The target is a thioredoxin-dependent peroxiredoxin from Actinomycetota.

Target sequence: MRQGDLAPDFSLTDQNGQTQRLSSLLTNGPVVLFFYPAAMTSGCTKEACSFRDNASAFADFHAQRVGISMDDVAKQAEFSSQHNFDYPLLADTDGAVAKSYGVKRAIGLLKVKRTTFVINEDRTIRAVISSEFNMNAHVDQALAALAN

Starting minibinder sequence: NYAKEKLKYYLKNPDDFISLLLKALTYNEESRQELRAVFKVMSDKQRYNLIRDFMKAVKKENPKDLEDAYNFLLGFFSGEDRELVRKIFEEVR

The two are predicted to dock like this:
Amino acid sequence: MRQGDLAPDFSLTDQNGQTQRLSSLLTNGPVVLFFYPAAMTSGCTKEACSFRDNASAFADFHAQRVGISMDDVAKQAEFSSQHNFDYPLLADTDGAVAKSYGVKRAIGLLKVKRTTFVINEDRTIRAVISSEFNMNAHVDQALAALAN
Amino acid sequence: NYAKEKLKYYLKNPDDFISLLLKALTYNEESRQELRAVFKVMSDKQRYNLIRDFMKAVKKENPKDLEDAYNFLLGFFSGEDRELVRKIFEEVR
């Protein structure tokens, strides 16, 4: 999955039990979709908090922050309540959305690659940010992509 | 004994071993503690092979991540193990 590709549509349940559909979200502006391997780990927490702490910067671009992992709704709800996340955390429990975005590993304990997609309103991928180790790169590069 | 049993598991499941290192690099304290325990009971050859295989896997998946992984490994290890990390990085990069 790369810049210019059409982002696969999906419908998943968020941490509040509400169904979120990518194509519906995009009617309100671009979506920054960030895949993380496991809720409530320190790396995923640092990344998700960085997106939370930059809410005003994303709002300036009318961009919506959306987190996604293979954790179930209950785990996403616990993660969100612990850190007061102000954006949806989606439960991709079978990894089907991660697979359709090309970020699911077939083998190993860490099933999802740490990857962020900036998705334009027409469902084209504006940017792909891949970094397992630099948690701030996902926010910084997503904002940079939105500014261009 | 726990560490030796975990090492036995990881040697049979190398992708899970690579995943353990990735978790440790991403600030997961439980994974850091498990890695330290397992590494303590590894032979020199096993340590070399793990570090090399990890760096090769990182490079193959995303070359931009290799230098960050290297710097993490330098910070994680000391003494002879740190020098081993440097040697392997020059071989892999």
């Amino acid at each position: 999955m790369r810049q210019g590709d059409l982002a696969p549509d999906f419908s998943l349940t968020d941490q509040n039990g509400q169904t979120q559909r990518l194509s519906s979200l995009l009617t309100n502006g671009p979506v920054v979709l960030f895949f993380y391997p496991a809720a409530m780990t320190s790396g995923c927490t640092k990344e998700a908090c960085s997106f939370r702490d930059n809410a005003s910067a994303f709002a300036d671009f009318h961009a919506q922050r959306v987190g996604i992992s293979m954790d179930d709704v209950a785990k996403q709800a616990e993660f969100s309540s612990q850190h007061n996340f102000d954006y949806p955390l989606l439960a991709d429990t079978d990894g089907a959305v991660a697979k359709s975005y090309g970020v699911k590993r077939a083998i190993g304990l860490l099933k999802v690659k740490r990857t962020t997609f900036v998705i334009n309103e027409d469902r084209t991928i504006r940017a792909v940010i891949s970094s397992e180790f630099n948690m701030n790169a996902h926010v910084d590069q997503a904002l940079a992509a939105l500014a261009n | 004994n726990y560490a030796k049993e975990k090492l036995k598991y990881y040697l049979k499941n190398p992708d899970d071993f690579i995943s353990l290192l990735l978790k440790a690099l991403t600030y997961n304290e439980e994974s850091r503690q498990e890695l330290r325990a397992v590494f303590k009971v590894m032979s020199d050859k096993q340590r070399y092979n793990l570090i090399r295989d990890f760096m090769k896997a990182v490079k193959k998946e995303n070359p931009k991540d290799l230098e960050d992984a290297y710097n993490f490994l330098l910070g994680f290890f000391s003494g002879e193990d740190r020098e081993l990390v440097r040697k392997i990085f020059e071989e892999v990069r």

All structures and binding changes described here are computational predictions, not experimental observations.

## Mutant 1

The starting binder, the first template, receives D15E, Y27T and E61Y. D15 rests against target I107, Y27 touches and hydrogen-bonds through its backbone to target S42, and E61 forms a salt bridge with target R105.

The modelled interaction gets much weaker, and the binder has no reliable placement. Losing the salt bridge may contribute, though the swaps cannot be separated.

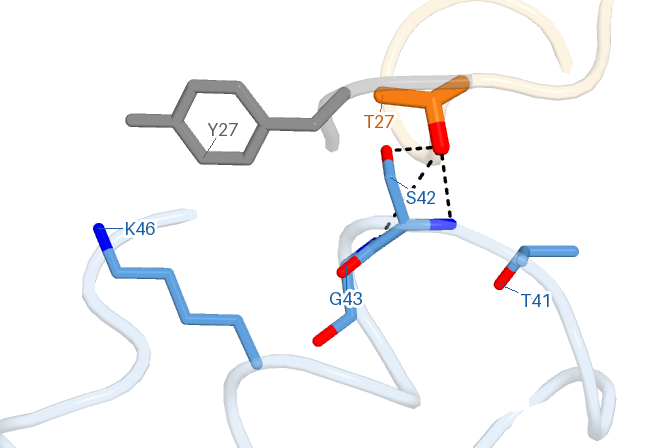
Binder swap Y27T near target T41, S42 and G43, with the old side chain gray, the new one orange and target residues blue. Each close-up shows one of several predicted models, with close polar atoms joined by dashes; some don't hold up in repeat predictions, and the text doesn't count them.

## Mutant 2

D15T, D16F and D65R replace three binder aspartates. D15 and D16 touch target I107 and L109 respectively, while D65 lies against target S131 and F133 and hydrogen-bonds to the E132 backbone.

The result is a far weaker modelled interaction, with no dependable pose. A long, positive arginine probably cannot reproduce the short aspartate's backbone bond.

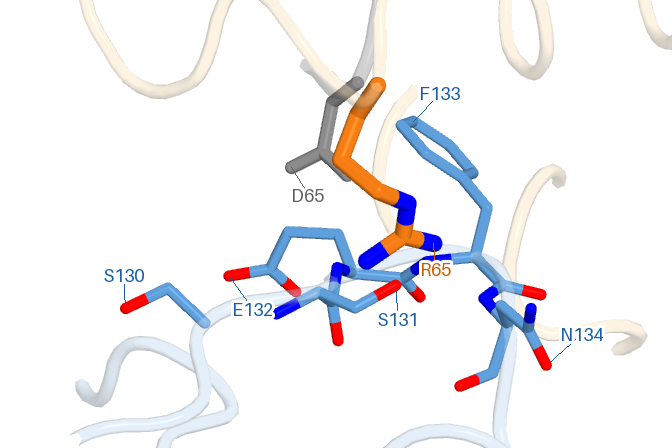
Binder swap D65R, overlaid on the template's pose, beside target S130 to N134.

## Mutant 3

The swaps are L22Y, F54W and V58Y. Binder L22 sits among target L110, E132 and F133, whereas F54 and V58 only graze F133.

The modelled interaction weakens sharply, leaving the pose uncertain. All three side chains grow near the same target ring, which suggests crowding.

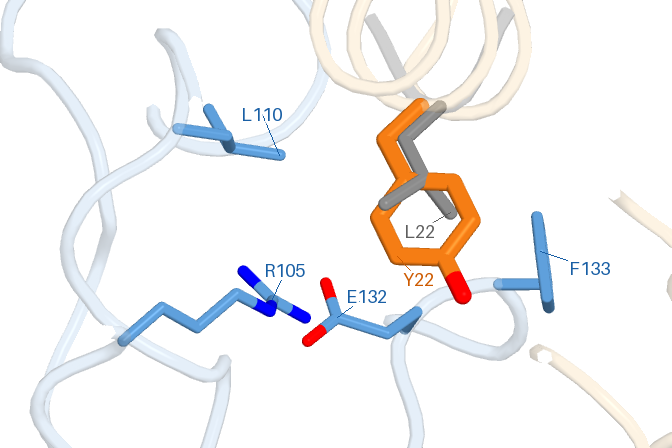
Binder swap L22Y, overlaid on the template's pose, with target R105, L110, E132 and F133.

## Mutant 4

A single swap, R52Y, changes a residue in the binder's fourth helix that makes no consistent contact with the target.

The modelled interaction becomes much weaker, and no trustworthy pose emerges. Interface contacts do not explain this, although an effect on the binder's own fold is possible.

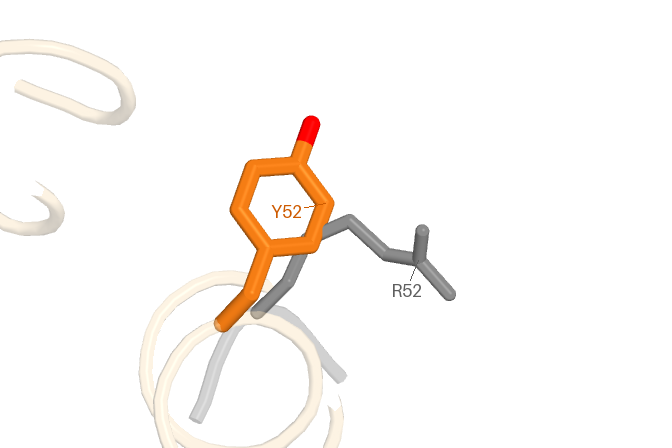
Binder swap R52Y, with no target residue close enough to be drawn.

## Mutant 5

S19D alters the binder's second helix, where the serine touches target L109 and hydrogen-bonds to its backbone.

The modelled interaction gets weaker, so the starting design remains the template. D19 keeps both contacts and adds one with target G108. The cost of partly burying a charge may outweigh that addition in this setting.

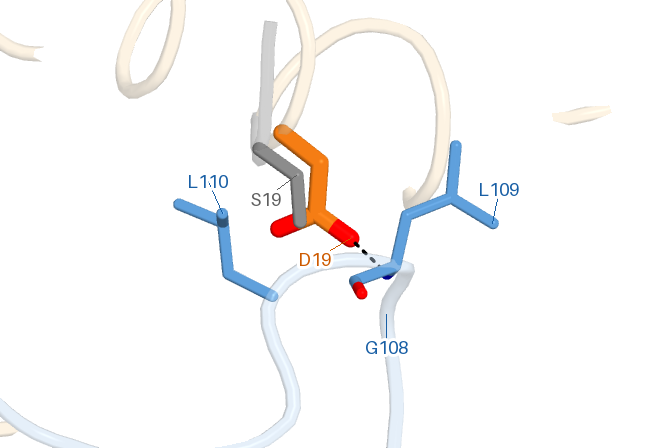
Binder swap S19D beside target G108, L109 and L110.

## Mutant 6

Here S19D is combined with Y27M and F72H. In the template, S19 bonds to the backbone of target L109, Y27 meets target S42, and F72 has no steady partner on the target.

The modelled interaction gets stronger, and this mutant becomes the template. D19 makes the same contacts as in mutant 5. M27 bonds to target S42 through its backbone and nestles against target P37, A38, T41 and L110, a largely nonpolar patch that should suit flexible methionine. H72 touches target F133 and hydrogen-bonds to its backbone. Since S19D alone is unfavorable, the gain probably depends on one or both of its companions.

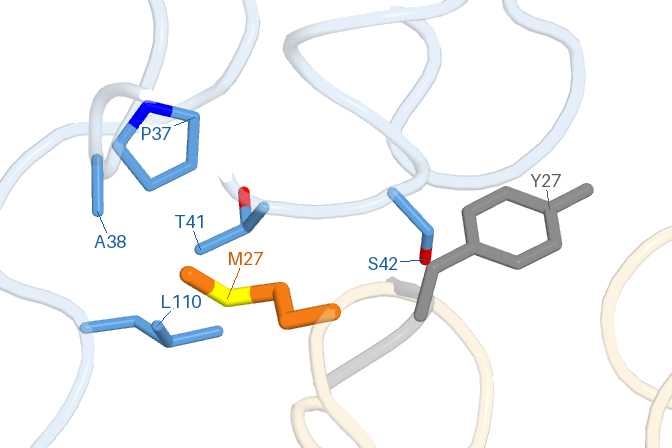
Binder swap Y27M, with the old binder overlaid on the new pose, among target P37, A38, T41, S42 and L110.

## Mutant 7

The template receives L22Y, N62F and D65N. L22 contacts target L110 and F133, while N62 and D65 hydrogen-bond to the target backbone at S130 and E132 respectively.

A much weaker modelled interaction follows, without a reliable pose. The phenylalanine side chain cannot hydrogen-bond as asparagine does, and tyrosine may again be too large at position 22, but neither effect is isolated.

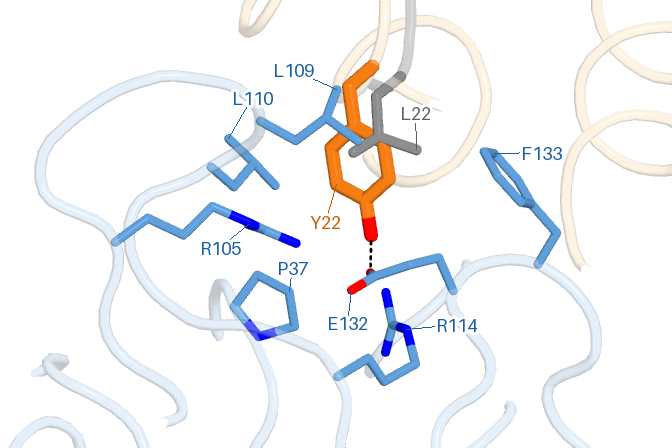
Binder swap L22Y with surrounding target residues, including L110, E132 and F133.

## Mutant 8

D16N removes the charge from a binder residue that only brushes target G108 and L109.

This strengthens the modelled interaction, and the swap joins the template. N16 now rests against target L109. A neutral amide is plausibly easier to place beside a leucine than a carboxylate, which holds water more tightly.

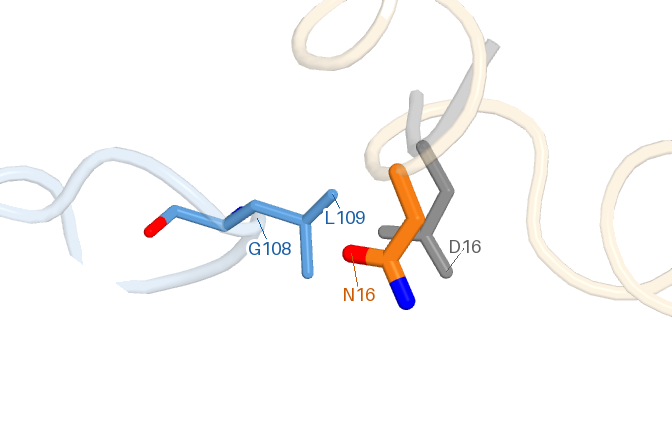
Binder swap D16N beside target G108 and L109.

## Mutant 9

D19L, K23Y and D65H are made together. In the current template, D19 hydrogen-bonds to the backbone of target L109 and L110, K23 leans on both leucines, and D65 bonds to the backbone of target E132.

The modelled interaction is far weaker, and the binder cannot be placed with confidence. Leucine has no side-chain group to replace the bonds of D19, which may account for part of the loss.

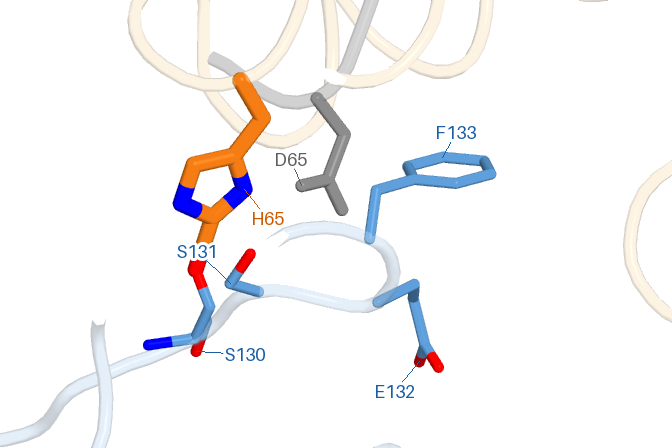
Binder swap D65H beside target S130, S131, E132 and F133.

## Mutant 10

E61P, D65N and D68F replace three acidic binder residues. E61 pairs with target R105, D65 bonds to the backbone of target E132, and D68 touches target F133.

The modelled interaction weakens greatly, with no settled pose. Proline cannot form the salt bridge and may distort the fourth helix, although the other swaps could also matter.

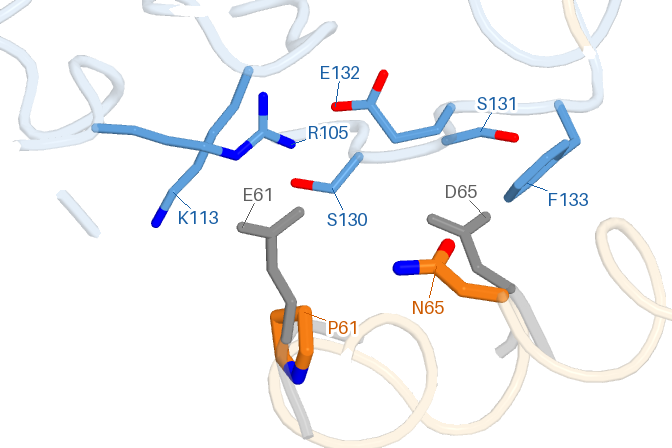
Binder swaps E61P and D65N, overlaid on the template's pose, with target R105, K113 and S130 to F133.

## Mutant 11

The swaps are I18R, V58T and G75A. Binder V58 now lies against target F133, while I18 and G75 make no lasting target contact.

The modelled interaction grows stronger, and all three swaps enter the template. The contacts do not explain why: R18 sits near the like charge of target R105, T58 only grazes target F133, and A75 still has no steady contact. Alanine may stabilize the fifth helix better than glycine, but its effect is not tested alone.

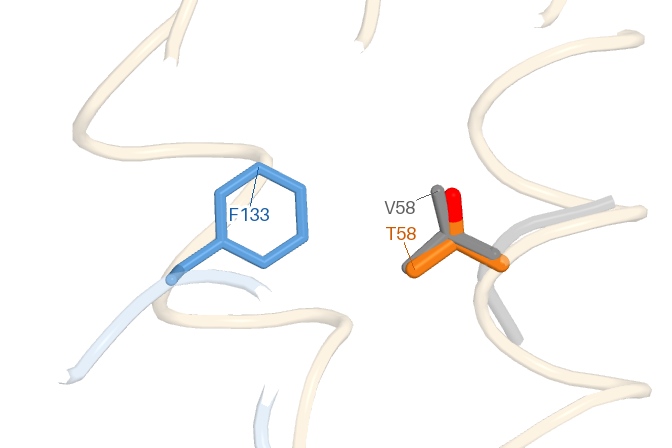
Binder swap V58T beside target F133.

## Mutant 12

This mutant carries N16L, L25W and T58W. Binder N16 touches target L109, L25 rests on target F133, and T58 skims the same ring.

The modelled interaction gets much weaker, and the pose is unresolved. As in mutant 3, larger aromatic side chains may leave too little room for target F133.

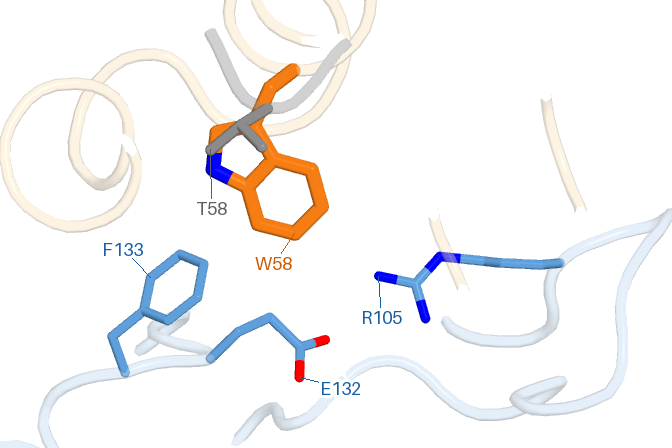
Binder swap T58W near target R105, E132 and F133.

## Mutant 13

E61D, A69K and H72F change the binder's partner for target R105 and two residues, A69 and H72, that touch target F133.

Together they give a far weaker modelled interaction and no credible placement. Aspartate keeps the charge but may lack the reach for the salt bridge, and lysine may not fit where alanine sits.

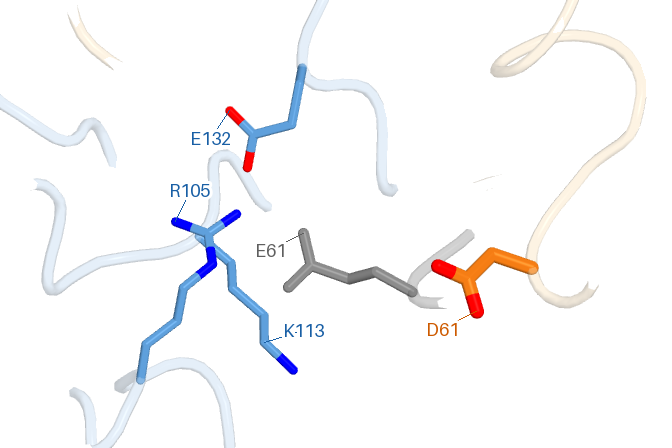
Binder swap E61D, overlaid on the template's pose, with target R105, K113 and E132.

## Mutant 14

N62S shortens a binder loop residue that hydrogen-bonds to the backbone of target S130.

The modelled interaction gets weaker, and the template keeps N62. S62 loses the bond and scarcely reaches target S130, suggesting that this position needs the length of asparagine as well as its polarity.

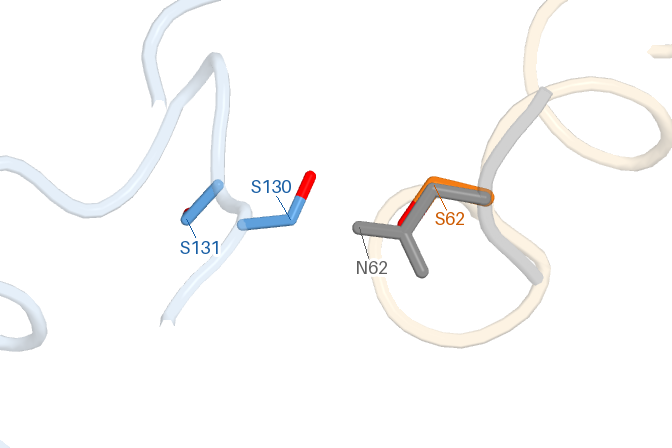
Binder swap N62S beside target S130 and S131.

## Mutant 15

The template receives L20W, E61R and H72F. L20 grazes target L109, E61 pairs with target R105 and touches K113, and H72 rests on target F133.

The modelled interaction is much weaker. W20 and F72 keep similar contacts, but R61 presses against target R105, putting like charges where the salt bridge was. Elsewhere, binder L25 loses target F133, M27 loses target A38, and R18 no longer lies near R105. The charge reversal is a likely contributor, though it is not isolated.

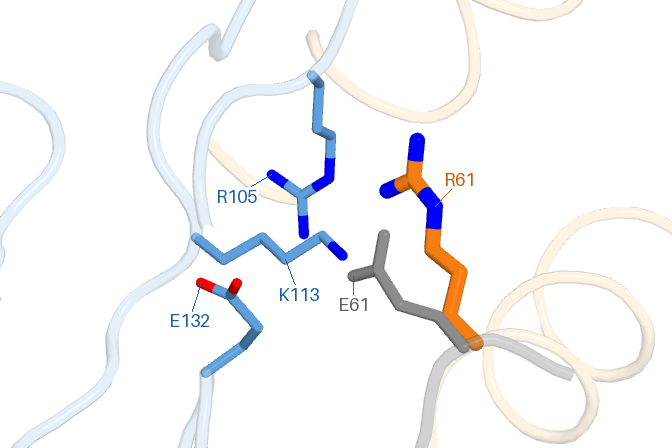
Binder swap E61R near target R105, K113 and E132.

## Mutant 16

L20E, T58A and H72Y are combined. Binder L20 and T58 lightly touch target L109 and F133 respectively, and H72 lies against F133.

The modelled interaction weakens greatly. E20 now rests on target L109, Y72 touches target F133 and bonds to its backbone, and D65 gains a hydrogen bond to target S131. However, L25 loses target F133 and E61 loses target K113. The added contacts may come at the expense of the existing fit.

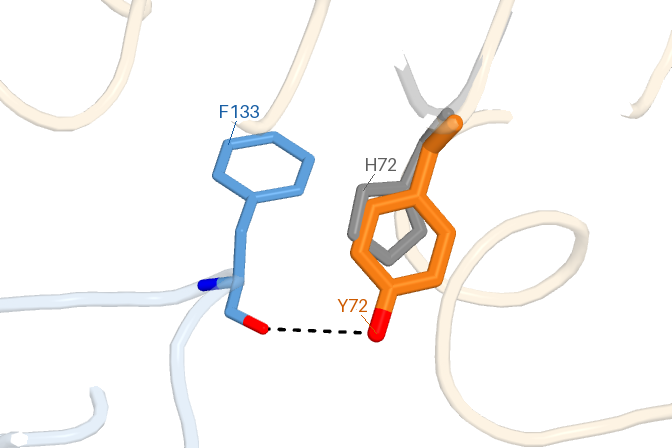
Binder swap H72Y beside target F133.

## What the predictions favor

The best design is mutant 11, which carries D16N, I18R, S19D, Y27M, V58T, F72H and G75A. Its modelled interaction is much stronger than that of the starting binder, and its interface is predicted with confidence.

Final sequence: NYAKEKLKYYLKNPDNFRDLLLKALTMNEESRQELRAVFKVMSDKQRYNLIRDFMKATKKENPKDLEDAYNHLLAFFSGEDRELVRKIFEEVR

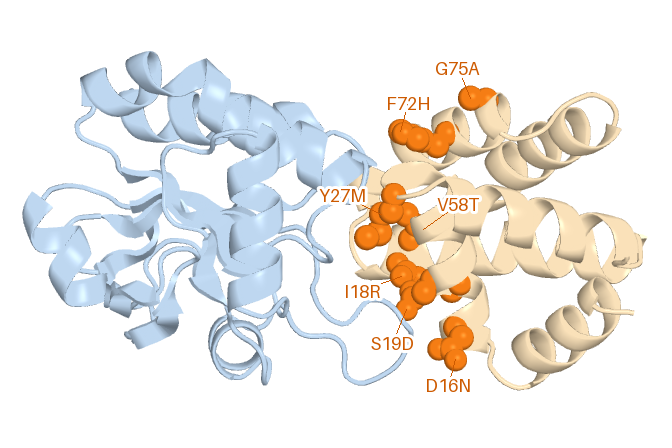
The final complex, with the target pale blue, the binder pale orange and side chains that differ from the start as orange spheres.

The predictions favor a binder that surrounds target F133 without crowding it, using L22, L25, T26, F54, D65, D68, A69 and H72. Along the target loop from I107 to L110, binder D15, N16, D19 and K23 supply further contacts, with a neutral amide preferred to an acid at position 16. A flexible, nonpolar M27 reaches the patch around target P37, although its benefit, like that of H72, appears only in combination.

The favored polar side chains mostly meet the target's backbone: binder D19 at L109 and L110, N62 at S130, and D65 at E132. D19 is no improvement alone, whereas a single swap supports asparagine over serine at 62. Binder E61 provides the charge and reach to pair with target R105.

The predictions argue against larger aromatics at binder positions 22, 25 and 58 and against replacing E61 or D65, although this evidence comes entirely from combined swaps. They also disfavor tyrosine in place of R52, even though that residue lies outside the interface.